Substitutions in a nanobody modelled against a DUF2835 domain-containing protein

The target was a DUF2835 domain-containing protein from a Gammaproteobacteria bacterium.

Target sequence: MANKTYIFALDIDAEAYRRLYAGQVKDVLARATNGQNVRFPASALRCFVSHDGVQGVFEIEVSDDNRLLELRRKNHL

Starting nanobody, numbered sequentially: QVQLQESGGGLVQAGGSLRLSCAVSGIIVKDSIMYWYRQAPGKQRELVAIIGPRGDIYYADSAKGRFTISRDNTKNTVYLQMDNLKPEDTAVYYCNAYYDGDEYWGQGTQVTVSS

Predicted structure:
């Protein structure tokens, strides 16, 4: 019953992010640094959005049944 | 088509240095997130460093303080300077890009650090 954490980098430009956000029920698929894919709702990126889109190295924490618990930016890119 | 080609590996004594290069074509390094990974025999591939399009850098813990990622945007090339090398750094080093849902890998360059 342990939470899992993954690290991944994103560089989503503003136009690409608008398409994701406008696409309702859209998930982001990211490749974690350990090679596994991580899928989470695009809405989770909302607080990281700038006029240039979403960029950075992120850490995502999920529950043992893969529910999103927290998403945080570790670094800008 | 996207191509990544690593070079600069070799045999070096512990405490020595090597500089790896990754020549890139088909994508623009300046606009991309670029990665270095490494894989020792029988081990999982692990991240070494990331350089982003704005030049910000992320290092794995094993690389901090000893390795430096950099790029030359005019040559479309990414570098990994490796200093104070240890036998546990022995691995094949891979340059990598993740672009528009697709992964691109070089063939790798062998680094062997002898005691």
């Amino acid at each position: 019953m342990a939470n899992k954490t993954y690290i991944f980098a994103l560089d989503i430009d503003a136009e690409a992010y608008r398409r994701l956000y406008a696409g309702q029920v859209k998930d982001v698929l990211a490749r974690a640094t350990n090679g596994q894919n991580v899928r989470f709702p695009a809405s989770a990126l909302r607080c990281f959005v700038s006029h240039d889109g979403v960029q950075g190295v992120f850490e995502i924490e999920v529950s043992d049944d893969n529910r999103l618990l927290e998403l945080r930016r570790k670094n800008h890119l | 088509q996207v191509q990544l080609q690593e070079s600069g590996g070799g045999l070096v004594q512990a405490g020595g240095s090597l500089r790896l290069s990754c020549a890139v074509s088909g994508i623009i390094v300046k606009d991309s997130i670029m990665y270095w990974y490494r894989q020792a025999p029988g081990k999982q591939r692990e991240l070494v460093a990331i350089i982003g399009p704005r030049g910000d850098i992320y290092y794995a813990d094993s690389a901090k303080g000893r390795f430096t990622i950099s790029r030359d945007n005019t040559k479309n090339t990414v570098y990994l300077q490796m200093d104070n090398l240890k036998p546990e750094d022995t691995a094949v080093y891979y340059c990598n890009a993740y672009y528009d849902g697709d992964e691109y890998w070089g063939q790798g360059t062998q680094v062997t650090v002898s005691s």

All structures and binding effects described here were computed, not measured.

Step 1. With P53→H/R54→F/Y98→Q, the modelled interface deteriorated sharply, and no reliable pose emerged. In CDR2, R54 had formed a salt bridge with target D52 and touched target Q55 and L77, while P53 grazed target D11. Y98 in CDR3 had rested against target R31. Losing the arginine's charge was a plausible cause, but the substitutions were not tested separately.

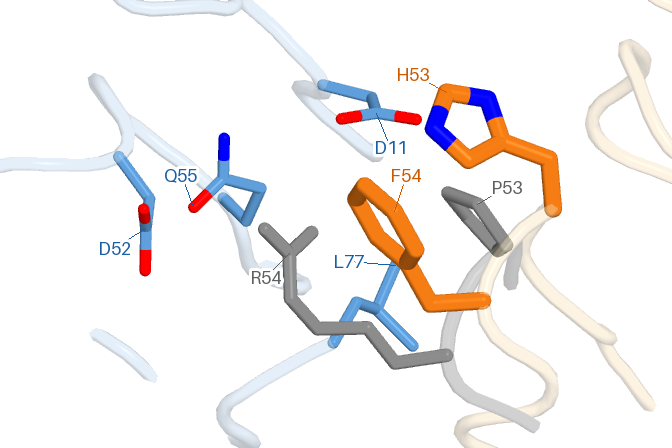
R54→F and P53→H near target D11, D52, Q55 and L77, with old side chains gray, new ones orange and target residues blue. Dashes in these pictures mark polar contacts in a single prediction; the description keeps to bonds found in a majority of the models.

Step 2. N96→E in CDR3 made the modelled interface deteriorate greatly. A hydrogen bond to target R31 became a salt bridge, and binder I50 reached target V57. However, binder Y98 lost its contact with R31, and framework R45 came near that like-charged residue. These changes may have outweighed the new ion pair.

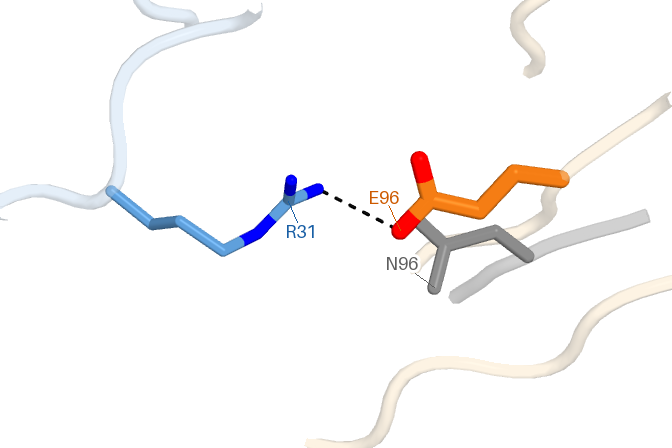
N96→E beside target R31.

Step 3. E103→Q in CDR3 caused a large deterioration of the modelled interface, leaving no dependable pose. E103 had lain against target R31 and formed a salt bridge with it. Glutamine is similar in size but neutral, so the negative charge appeared to matter.

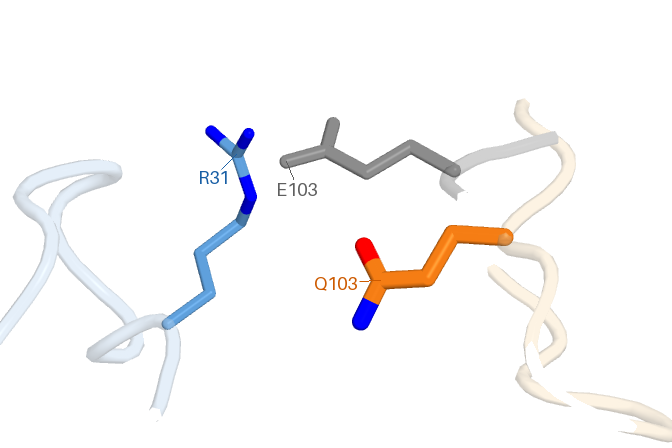
E103→Q beside target R31.

Step 4. Under D31→S/Y35→T/R54→Q, the modelled interface deteriorated severely. The binder could not be placed with confidence. In CDR1, D31 had only brushed target D11, and Y35 had brushed target A9 and R31. As in step 1, R54 was replaced by a side chain unable to form its salt bridge with target D52, although the CDR1 substitutions may also have contributed.

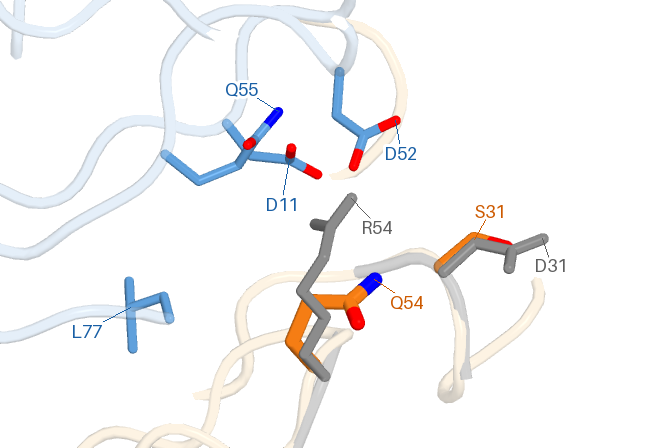
R54→Q and D31→S, laid onto the earlier pose, near target D11, D52, Q55 and L77.

Step 5. After G52→D in CDR2, the modelled interface deteriorated markedly, with no settled pose. The glycine had made only marginal contact with target L77. A larger, charged side chain may have been hard to accommodate there, but the contacts did not establish a cause.

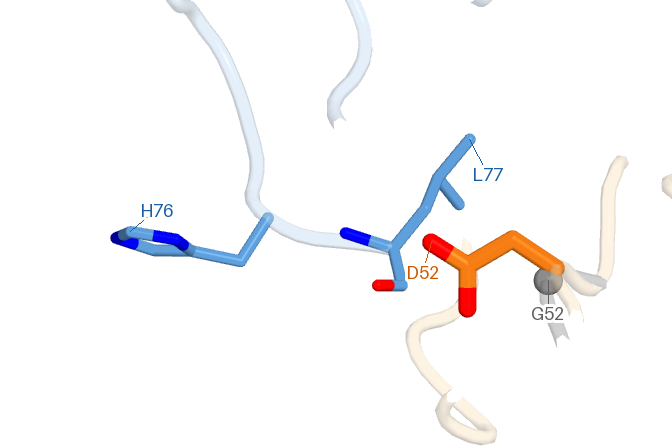
Binder G52→D, laid onto the earlier pose, near target H76 and L77.

Step 6. D31→E/P53→L/Y58→V produced a steep deterioration of the modelled interface and no credible pose. Binder D31 and P53 had been at the fringe of target D11, whereas Y58 in CDR2 had lain against target V57, K74 and N75. Valine offers much less surface than that ring, a possible but unisolated reason for the result.

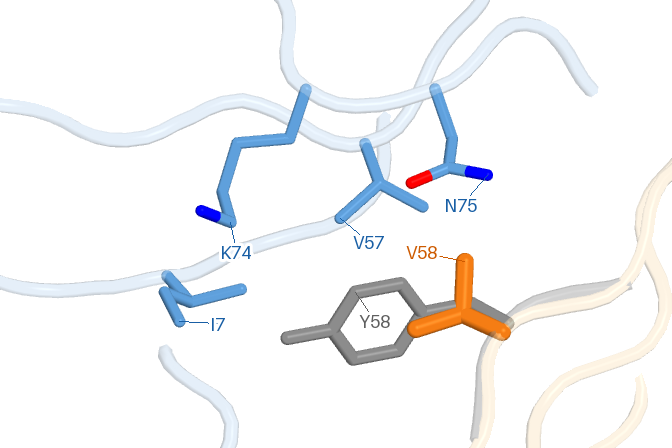
Y58→V, laid onto the earlier pose, near target I7, V57, K74 and N75.

Step 7. With E103→D, the modelled interface improved, and this variant replaced the starting design as the running best. The shorter aspartate kept the salt bridge to target R31. Together with step 3, this suggested that charge mattered more than side-chain length, though no new contact explained the gain.

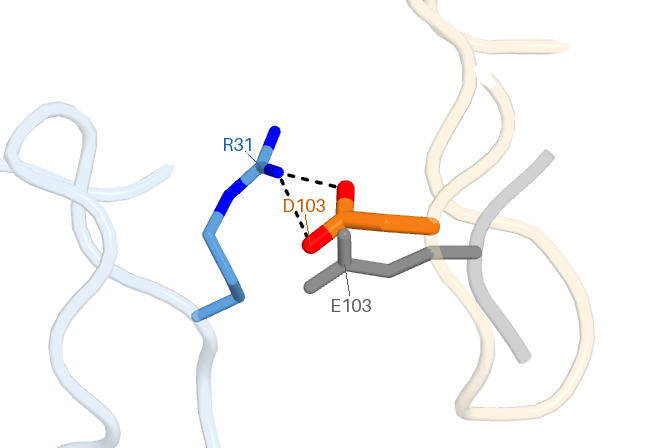
E103→D beside target R31.

Step 8. I33→F/D56→Q improved the modelled interface, and both substitutions were carried forward. In CDR1, F33 kept the isoleucine's contacts with target A9 and D11 but exchanged target L10 and L77 for G56 and V57. In CDR2, Q56 touched target N75, whereas the aspartate had touched H76 and L77.

Binder I50 and Y58 gained target V57 and I7, respectively. Binder R54 lost target L77, while Y58 lost its contact with target N75 and I57 its backbone hydrogen bond to that residue. The broad phenyl ring may have suited the small strand residues beneath it, but neither substitution could be credited alone.

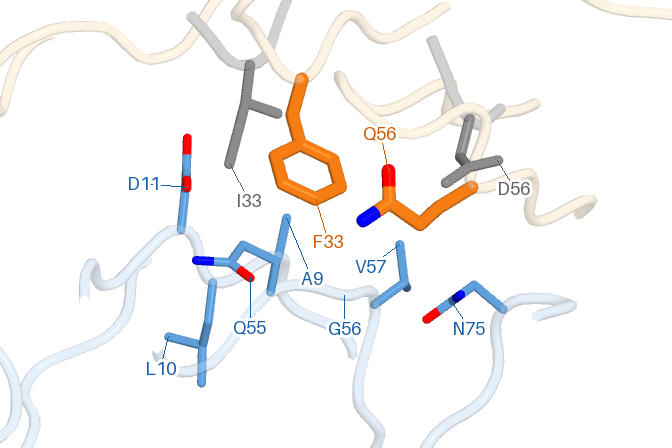
I33→F and D56→Q among target A9, L10, D11, Q55, G56, V57 and N75.

Step 9. The combination F33→H/Y98→V/D103→E made the modelled interface deteriorate heavily, and no trustworthy pose remained. Histidine put a more polar ring where F33 had covered target A9, D11, G56 and V57. Valine removed the aromatic surface beside target R31, and glutamate reversed step 7. Any of these could have contributed.

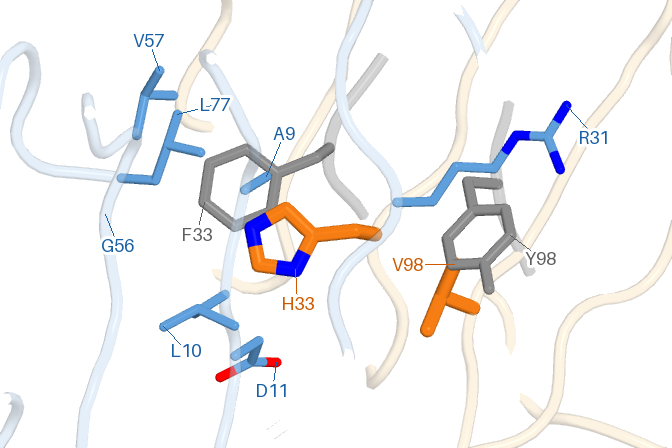
F33→H and Y98→V near target A9, D11, R31, G56 and V57.

Step 10. G52→A led to a large deterioration of the modelled interface. Neither glycine nor alanine touched the target consistently, so the effect was probably indirect. Binder F33 slipped from target G56 and V57 toward L10, binder Q56 reached target L77, and binder R54 lost close contact with target D52. In this pose, even a methyl group seemed to disturb its neighbours.

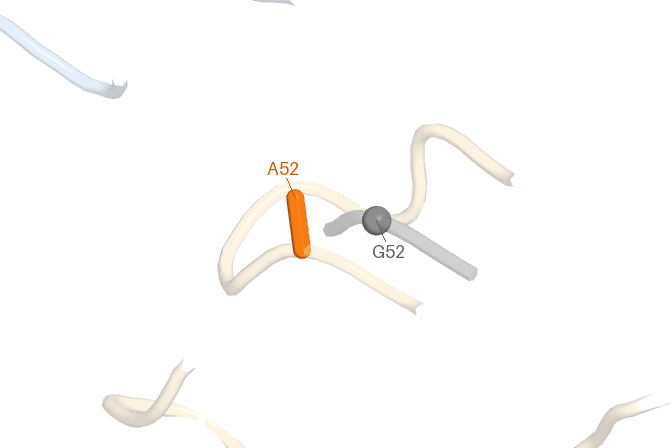
Binder G52→A, with no target residue close enough to be drawn.

Step 11. With Y58→S/N96→G/Y98→W, the modelled interface deteriorated drastically and the placement became uncertain. Y58 had contacted target I7, V57 and K74, a surface that serine could hardly cover. Binder N96 had lightly touched target R31, and Y98 had leaned against it. The separate effects could not be resolved.

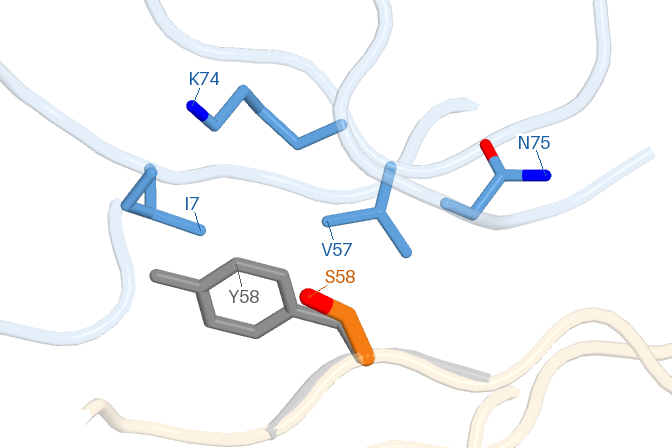
Y58→S, laid onto the earlier pose, near target I7, V57, K74 and N75.

Step 12. Y35→H/Y58→R/Y98→W gave a severe deterioration of the modelled interface, again without a reliable pose. Y35 had been hydrogen-bonded to target R31, which Y98 also touched. Arginine at binder position 58 introduced a positive charge where the ring had met target I7, V57 and K74. That chemistry looked unsuitable, although it was not tested alone.

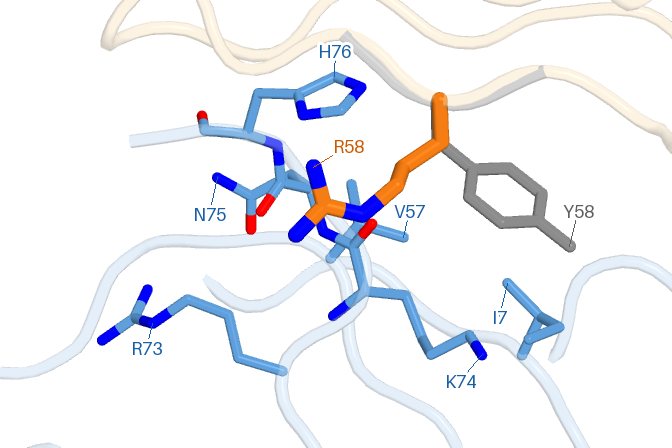
Y58→R, laid onto the earlier pose, near target I7, V57, R73 and K74.

Step 13. With G52→A/Y98→W/G101→R, the modelled interface improved, giving a new running best. W98 extended the tyrosine's contact with target R31 to L29 and A30. Neither glycine had contacted the target consistently, but A52 now met target D11, and R101 in CDR3 met target L29.

The pose also shifted. Framework Y37 gained a hydrogen bond to target R31, and framework L47 reached target L77. Binder F33 traded target G56 and V57 for L10, and binder I50 left V57. The larger CDR3 side chains may have supported an arrangement with room for alanine. Since A52 had been unfavorable alone and W98 had appeared in two much poorer variants, their value probably depended on context.

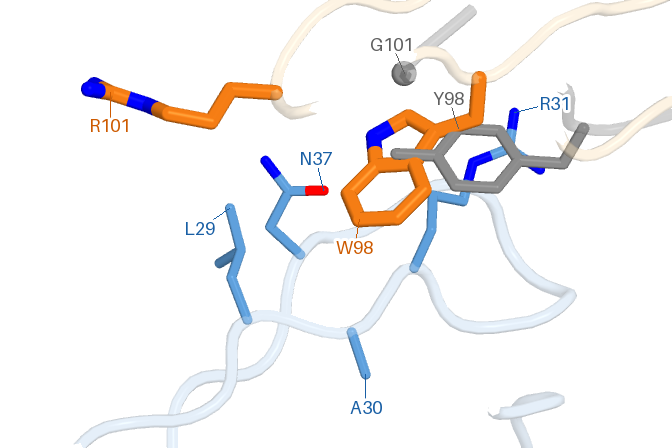
Y98→W and G101→R near target L29, A30, R31 and N37.

Step 14. Following Y58→F/D103→E, the modelled interface deteriorated. F58 preserved the tyrosine's contacts with target A9, G56, V57 and L77, but lacked the hydroxyl that had hydrogen-bonded to the G56 backbone. E103 kept the salt bridge to target R31 and also lay against it. The missing hydrogen bond, the longer acid (less favorable in step 7), or both could account for the decline.

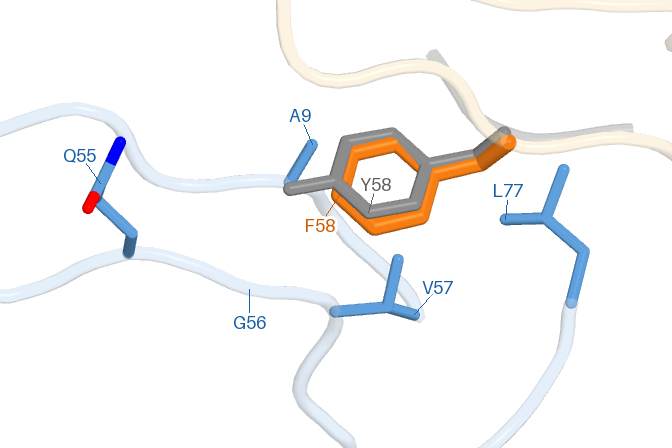
Y58→F near target A9, Q55, G56, V57 and L77.

Step 15. Y59→L/D103→P caused the modelled interface to deteriorate sharply, and no clear pose was found. Y59 in CDR2 had only skimmed target L77, whereas D103 had supplied the salt bridge to target R31. Proline removes that charge and constrains the backbone, making it the likelier cause in light of step 3.

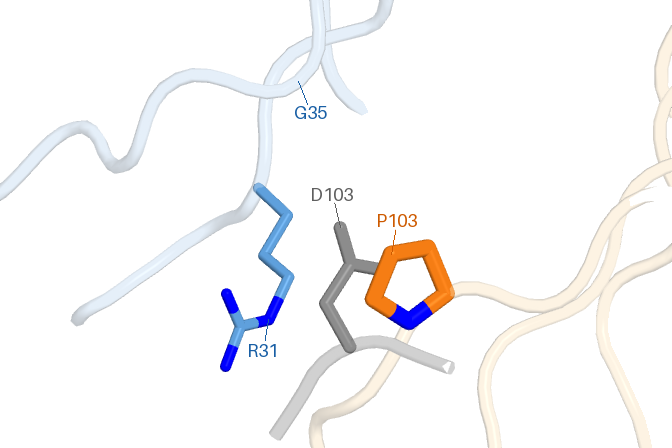
D103→P near target R31 and G35.

Step 16. Under R54→T/Y58→H, the modelled interface deteriorated greatly, leaving the placement unresolved. In the shifted pose, R54 had formed a salt bridge and a backbone hydrogen bond with target D11, touched target D13, and hydrogen-bonded to the backbones of target I12 and D52. Threonine lacks the reach and charge for that network. Histidine probably also could not reproduce the bond from Y58 to target G56.

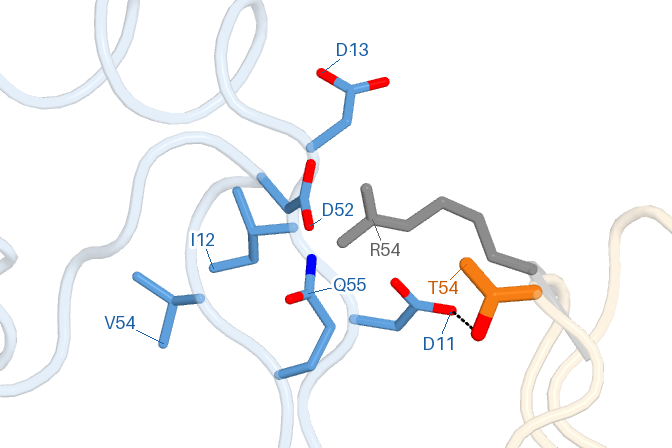
R54→T near target D11, I12, D13, D52, V54 and Q55.

Step 17. K30→S/D31→R/Q56→L made the modelled interface deteriorate. Binder positions 30 and 31 in CDR1 had no consistent target contact before or after. L56 touched target G56 but could not keep the glutamine's hydrogen bond to target Q55. Binder L47 and I50 both lost target L77, and target A9 was now touched by I50 instead of Y58. The lost bond and loosened packing were plausible causes.

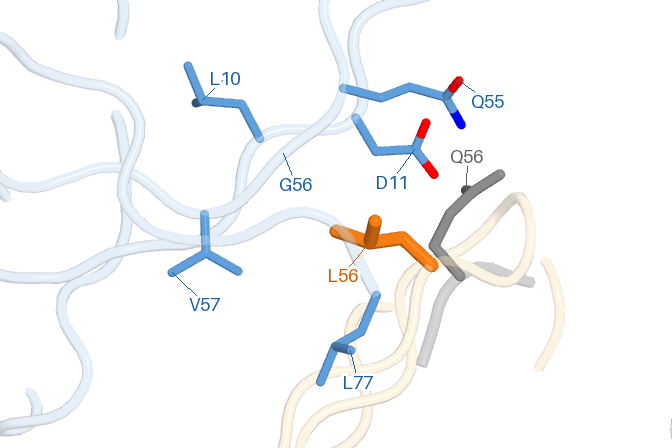
Q56→L near target D11, Q55, G56, V57 and L77.

The best design overall came from step 13 and carried I33→F/G52→A/D56→Q/Y98→W/G101→R/E103→D. Its modelled interface was confidently predicted and greatly improved over the start.

Final sequence: QVQLQESGGGLVQAGGSLRLSCAVSGIIVKDSFMYWYRQAPGKQRELVAIIAPRGQIYYADSAKGRFTISRDNTKNTVYLQMDNLKPEDTAVYYCNAWYDRDDYWGQGTQVTVSS

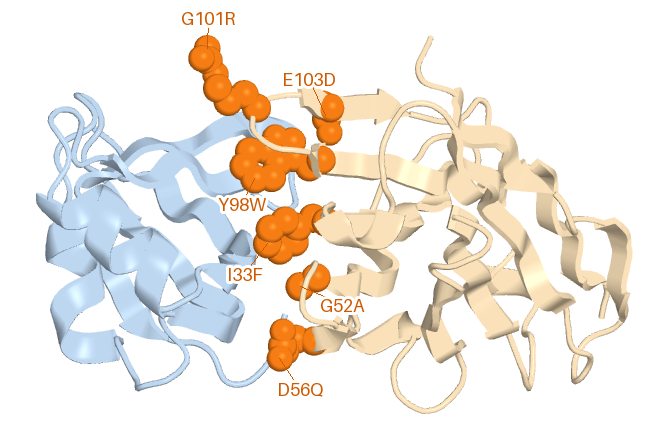
The whole final complex, with the target pale blue, the binder pale orange and side chains that differ from the start as orange spheres.

Around target R31, the predictions favored an acid at binder position 103, preferably aspartate, with neutral hydrogen-bonding partners at N96 and Y37. Binder W98 covered target L29 to R31, and R101 adjoined L29. At the acidic patch around target D11, they favored keeping the long, positive R54. They also favored aromatic rings at F33, over target A9 to D11, and at Y58, whose hydroxyl reached the target G56 backbone. A polar Q56 paired with target Q55, while nonpolar L47 and I50 met target L77.

The predictions disfavored neutralizing binder position 103, adding an acid at 96 or 52, and introducing A52 without its CDR3 partners. Every variant replacing R54 or Y58 also fared worse, although always alongside other substitutions.